The target is an HTH arsR-type domain-containing protein from Micrococcales.

Target sequence: MLREAFESTRDLFVAFGDRHRQDIVLVLADGADLTVREVAERIGLSRPATSHHLRILREAGLLGERREGRRTYYHPTFGAAFDLLTGLLRAVEETQGRPE

Starting minibinder: DEEEEREFILKFLIEIIGPVIRFLKIFAKAMKKNDDEKAKKFKKLEKKWKKLVKELEEELEEIEEEDQ

The predicted pose of the binder on its target:
Amino acid sequence: MLREAFESTRDLFVAFGDRHRQDIVLVLADGADLTVREVAERIGLSRPATSHHLRILREAGLLGERREGRRTYYHPTFGAAFDLLTGLLRAVEETQGRPE
Amino acid sequence: DEEEEREFILKFLIEIIGPVIRFLKIFAKAMKKNDDEKAKKFKKLEKKWKKLVKELEEELEEIEEEDQ
């Protein structure tokens, strides 16, 4: 139970543990949906490197995308992270929440 | 082995608690602009994690206090 919850959350931290990916999430969380070019400009990386990070974040469930015309815009989605952290909290509470 | 696994996970959780709290604070603040209901959920989760942090720090302090 606890180890399984921890291992699931560990994948989230691996995906979010990269400095550039943290910066990407923070930039997108500021409220604007951004293209790859706009993200790359904000974080100071090449567009290919930025696109790679965006893919990793999207596959981890931390970003969503929408198309508008011929451009793809990215936005934060935190539902999966919320569920994993909630699950980890419950698992830890089950081991610690049994006082006496 | 089971005791060692629990101790390893507990120590690792204590090391990541700071990042977890930071995640939740950032996410709650960011979501408040776009989705207030989710921001409230993240803030509530942050409070629960802060309570857990305090309990874990007390437990670890007791473990690390050897009578030597």

Every structure here is a prediction, and every effect on binding comes from a calculation rather than an experiment.

## Step 1: Shorter side chains

What do E5D and L13A, both in the binder's first helix, do? Predicted affinity hardly moves. Position 5 loses its salt bridge to the target's R3, while position 13 trades the target's F6 and L88 for V92. The starting design remains the parent sequence, the best so far and the base for the next step.

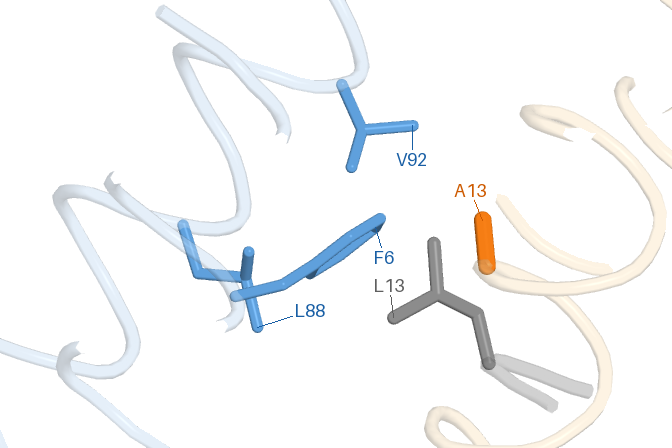
L13A beside target F6, L88 and V92, with the old side chain gray, the new one orange and target residues blue. The close-ups each come from a single predicted structure, whose polar contacts are dashed; the text counts only contacts that most of the models share.

## Step 2: Both helices

How about I26F in the first helix with K38Q in the second? The pair is expected to help and is kept. Isoleucine reached only the target's L26, whereas the larger ring also meets its F16 and V25. The glutamine just grazes target F78 and G79, so the ring is the likelier cause, though neither replacement is tested alone.

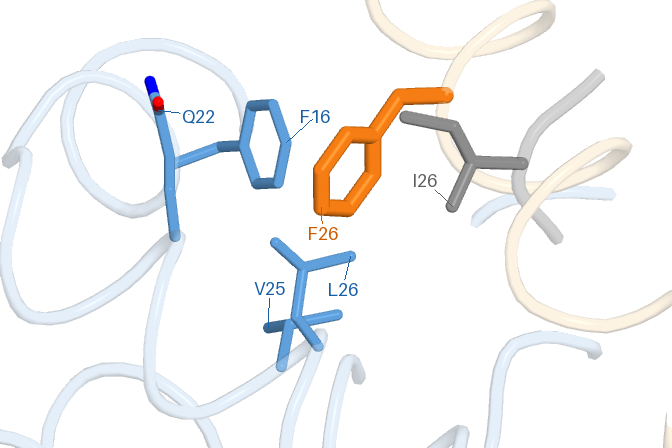
I26F with target F16, Q22, V25 and L26.

## Step 3: Ring to valine

Does F42V, in the second helix, matter? It scores level with the parent sequence and is not adopted. Phenylalanine rested against the target's F78 and F82, while valine only brushes F82. The contacts don't explain why this loss is tolerated.

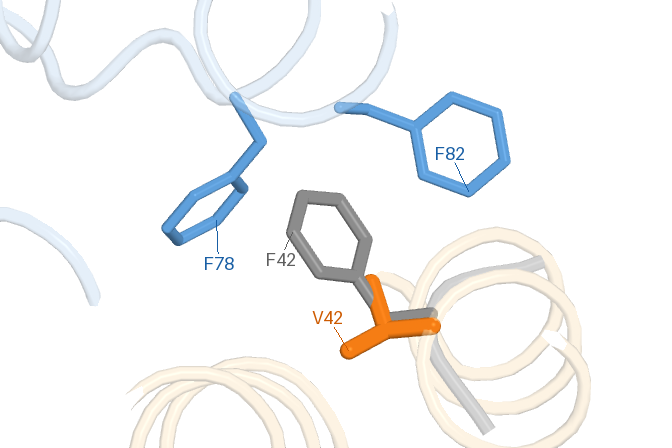
F42V beside target F78 and F82.

## Step 4: Tryptophan and serine

What comes of F27W with E59S? Predicted binding is about the same, so neither stays. Tryptophan holds on to the target's V25, L62 and F78 but lets go of F16, gaining no partner for its extra bulk. Serine gives up a faint contact with target Q96.

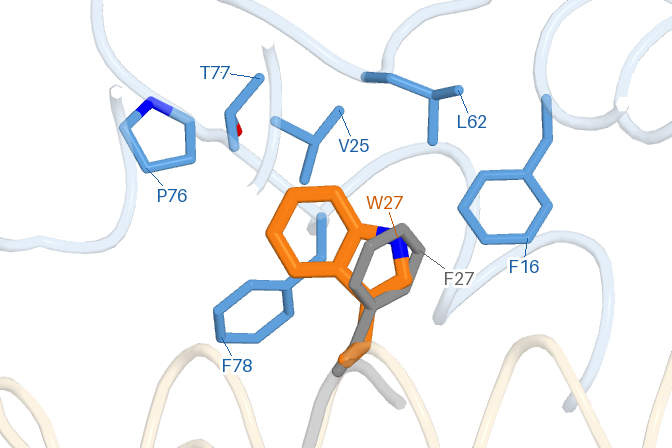
F27W among target F16, V25, L62 and F78.

## Step 5: Along the first helix

Do P19F and L24A shift things? Not appreciably, and the parent sequence stands. Proline lay against the target's F13 and leucine against its L85, but neither new side chain finds a steady partner. Those contacts appear dispensable here.

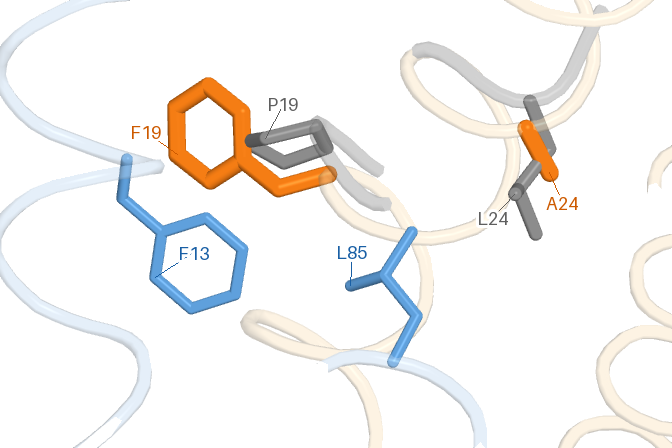
P19F and L24A near target F13 and L85.

## Step 6: A smaller aromatic

What does W49F do in the second helix? It gives a better predicted binder, which becomes the parent sequence. Tryptophan hydrogen-bonded to the backbone of target L85 and leaned on L88 and L89. Phenylalanine cannot form that bond but nestles against all three leucines, perhaps a more comfortable fit for this greasy patch.

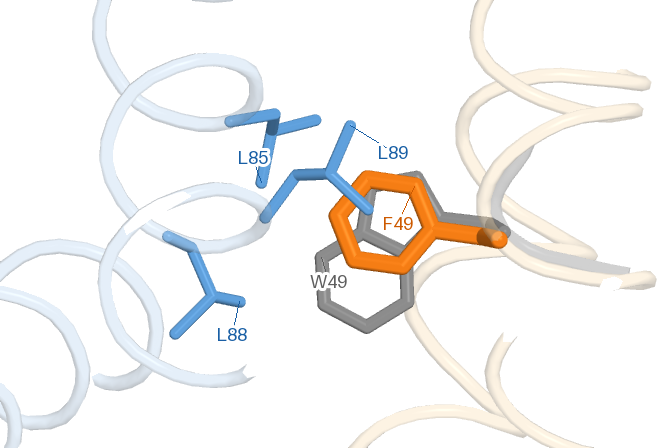
W49F against target L85, L88 and L89.

## Step 7: Leucine and aspartate

How does F26L fare alongside L45D? Predicted affinity is far lower, and both are dropped. The complex can no longer be modelled reliably, leaving no new contacts to read. Before, the binder's F26 covered target F16 and L26, and its L45 sat against target F82, L85 and T86. Burying a charge there is plausibly costly, but losing the ring may contribute too.

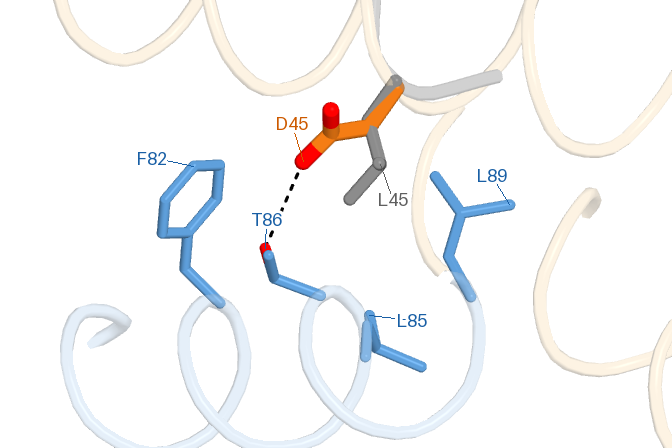
L45D with target F82, L85, T86 and L89.

## Step 8: Acid to amide

Does E55N make a difference? The prediction is essentially unchanged, and the glutamate stays. It only skimmed the target's Q96, and asparagine has no lasting contact, so little seems to be at stake.

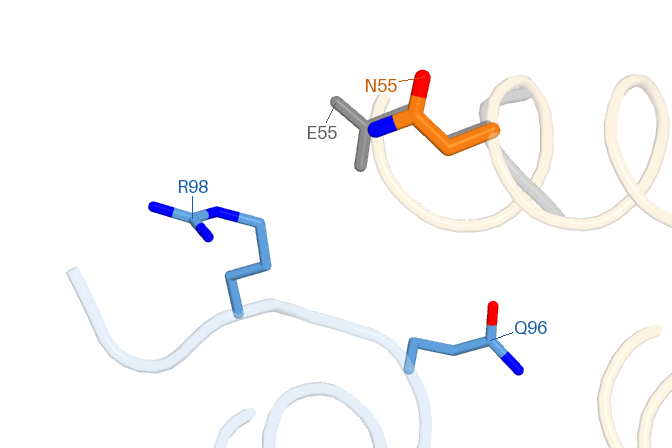
E55N near target Q96 and R98.

## Step 9: Added bulk

What if F27W comes with A30M? The design roughly ties with the parent sequence and is set aside. Tryptophan keeps the same partners as phenylalanine. Methionine settles against target V25, L26, A29 and F78, where alanine scarcely reached L26 and A29. More contact need not mean higher predicted affinity.

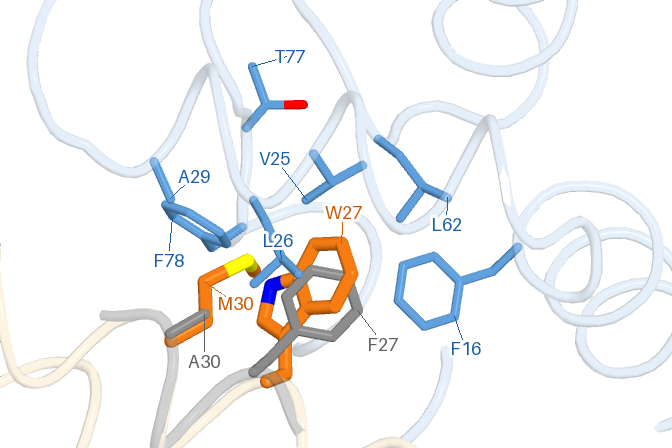
F27W and A30M with target F16, V25, L26, A29, L62 and F78.

## Step 10: An isomer and a reversal

What follows from I16L plus F49W? Predicted affinity holds steady, and neither is carried forward. Either isomer at position 16 touches the target's F6, and tryptophan regains its hydrogen bond to the backbone of target L85. Undoing step 6 might have been expected to hurt, and the contacts don't show why this pair escapes that.

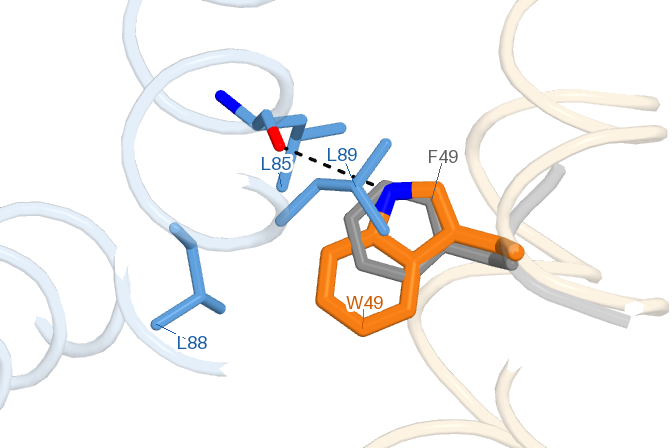
F49W beside target L85, L88 and L89.

## Step 11: Ring to leucine

And F27L on its own? It scores above the parent sequence and takes its place. Phenylalanine touched the target's F16, V25, L62 and F78, while leucine retains only F78. Lost contacts don't explain a gain, though a smaller residue may sit more easily beside the binder's F23 and F26 rings.

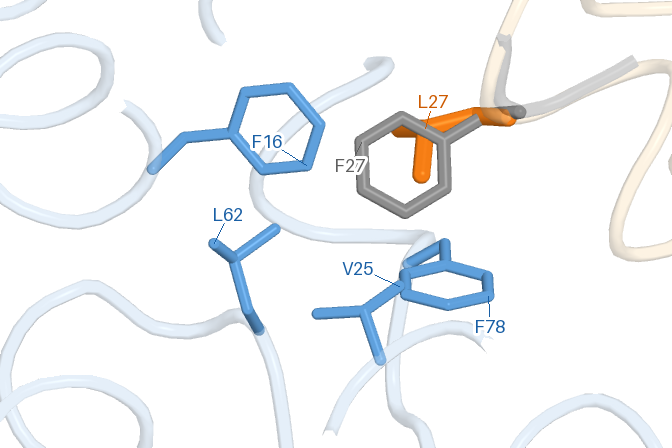
F27L with target F16, V25, L62 and F78.

## Step 12: Moving a branch

What does I16L do by itself? Predicted binding stays much the same, so isoleucine remains. Leucine keeps the contact with target F6 and adds L88, but the two similarly sized, nonpolar residues seem interchangeable.

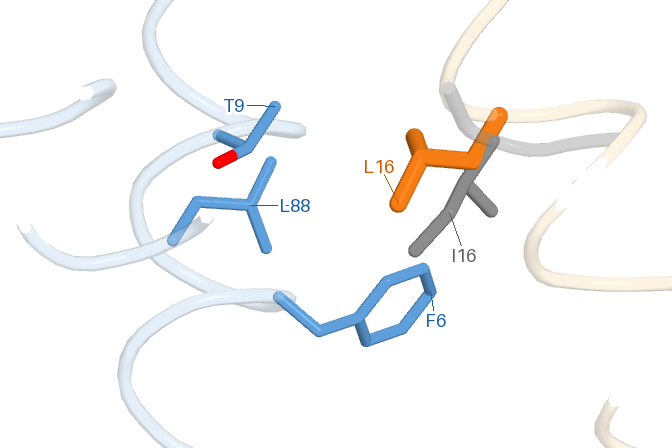
I16L near target F6, T9 and L88.

## Step 13: Leucine to threonine

How does L56T, toward the end of the second helix, turn out? It is expected to hurt and is discarded. Leucine lay against the target's Q96, which the shorter, more polar threonine hardly reaches. That lost packing may be the cost, even though the binder's L13 picks up target F6.

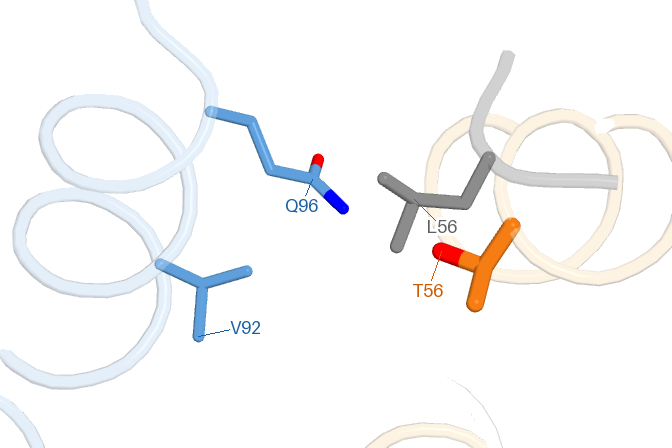
L56T beside target V92 and Q96.

## Step 14: Trading polar groups

What happens with N34I and F42Y? Predicted affinity is higher, and both join the parent sequence. Position 34 exchanges hydrogen bonds to the backbone of target A29 and D30 for nonpolar contact with A29 and P76. Tyrosine preserves the ring's contacts with target F78 and F82 and adds a hydrogen bond to the F78 backbone. Either replacement, or both, could be responsible.

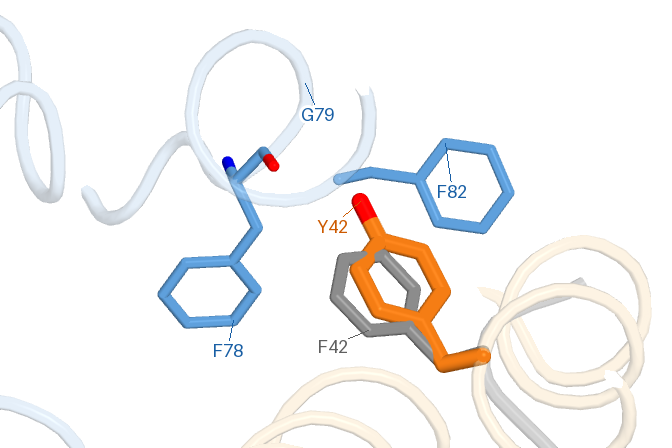
F42Y with target F78, G79 and F82.

## Step 15: Position 16 revisited

Does I16L behave differently in this new background? No, it again scores about even and is left out. Both side chains rest on the target's F6, which seems indifferent to where they branch.

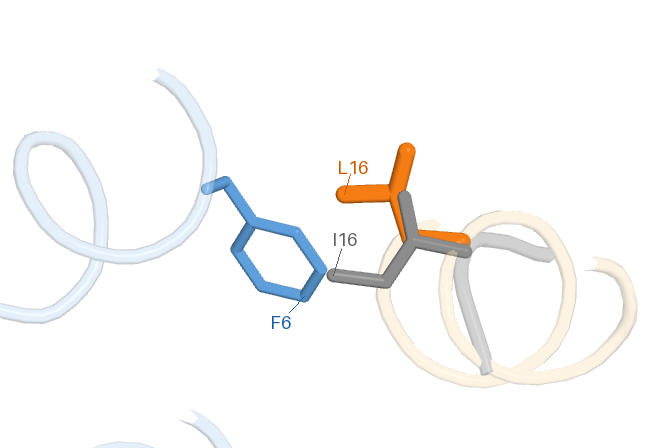
I16L beside target F6.

## Step 16: Leucine to isoleucine

What about the opposite swap in the second helix, L52I? The result is a poorer predicted binder, so leucine stays. Isoleucine adds target L89, E93 and Q96 to the existing V92 contact, but the binder's R6 loses its hydrogen bond to Q96. That loss, or isoleucine's weaker preference for helices, may outweigh the extra packing.

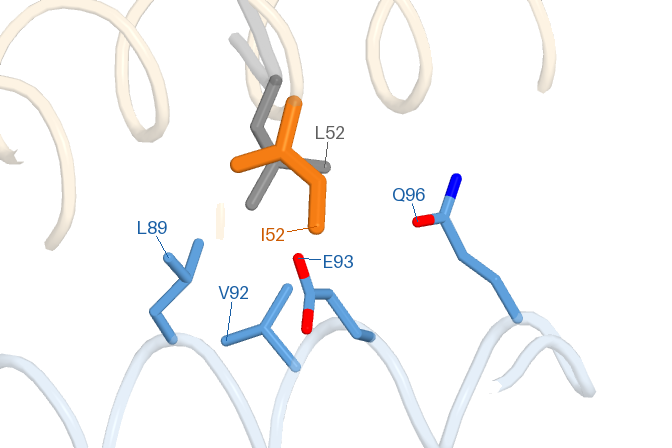
L52I among target L89, V92, E93 and Q96.

## Step 17: Two original residues

Where do F26I and Y42F lead? The design scores far below the parent sequence and is rejected. The ring at position 26 spanned target F16, Q22, V25 and L26, while isoleucine reaches only F16. Position 42 loses its hydrogen bond to the backbone of target F78. Both losses fit steps 2 and 14, but their shares cannot be separated.

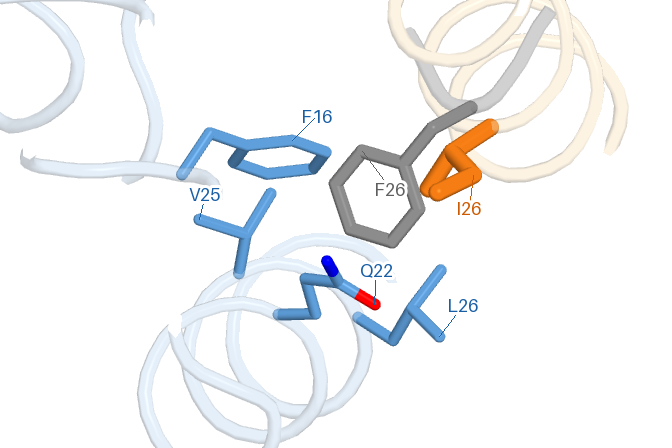
F26I with target F16, Q22, V25 and L26.

## Step 18: Two threonines

What if P19T accompanies L56T? There is no clear change in predicted affinity, and neither is kept. Position 56 again slips away from the target's Q96, while threonine 19 meets target F13, where proline now has no steady contact. That gain may offset the cost seen in step 13.

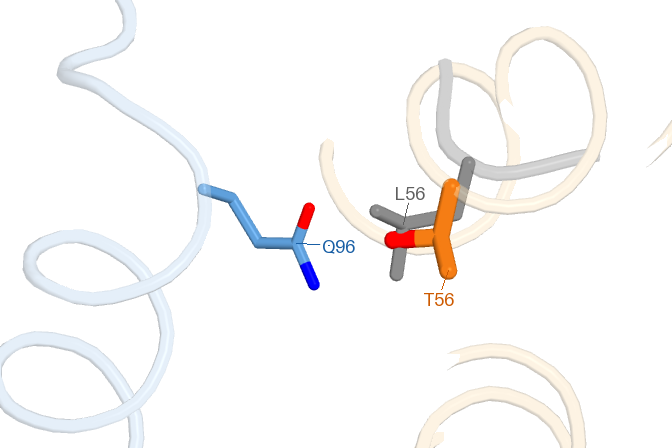
L56T near target Q96.

## Step 19: Neighbouring rings

How do F23Y and L27F, a helical turn apart, work together? They are expected to hurt badly and are not retained. The binder's F23 sat among target L12, F13, F16, L62 and L85, and tyrosine keeps only F13 and F16. The new ring at 27 spreads onto target F16, L62, A81 and L85. A hydroxyl may be unwelcome in this oily pocket, but the pair also undoes the gain of step 11.

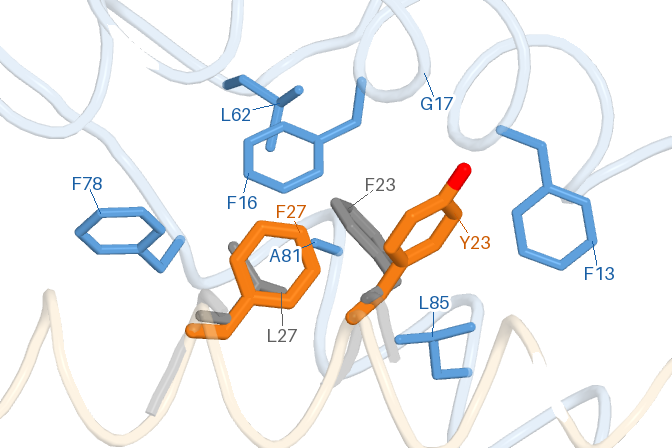
F23Y and L27F with target F13, F16, L62, F78, A81 and L85.

## What the target wants

The best design comes from step 14. It carries I26F, F27L, N34I, K38Q, F42Y and W49F, has a confidently modelled interface, and is a far better predicted binder than the start.

Final sequence: DEEEEREFILKFLIEIIGPVIRFLKFLAKAMKKIDDEQAKKYKKLEKKFKKLVKELEEELEEIEEEDQ

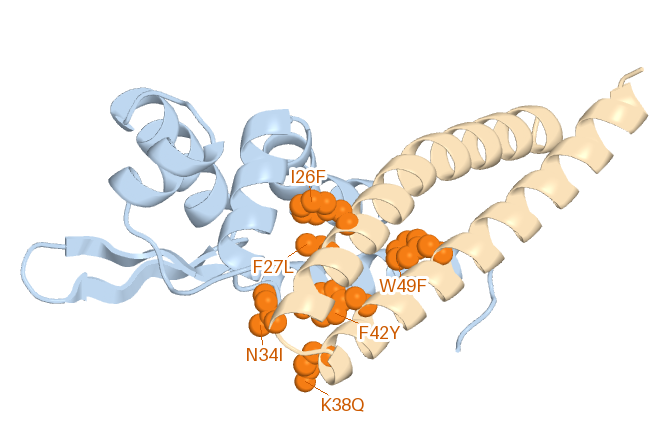
The final complex, with the target pale blue, the binder pale orange and side chains that differ from the start as orange spheres.

The predictions favor a largely hydrophobic face across both binder helices. On the first, that means phenylalanines at 23 and 26 around the target's F16, leucine rather than a ring at 27, and isoleucine at 34 against target A29 and P76. On the second, they favor tyrosine at 42 reaching the backbone of target F78, leucine at 45 and phenylalanine at 49 over target L85 and L89, and leucines at 52 and 56 against target V92 and Q96. Single replacements support the choices at 27, 49, 52 and 56, while the others rest on paired changes.

The predictions argue against isoleucine at 52 and threonine alone at 56. With less certainty about the individual cause, they also disfavor a charge at 45, a hydroxyl at 23 and removing the ring at 26. Throughout, the fit of a side chain seems to matter more than how many target residues it touches.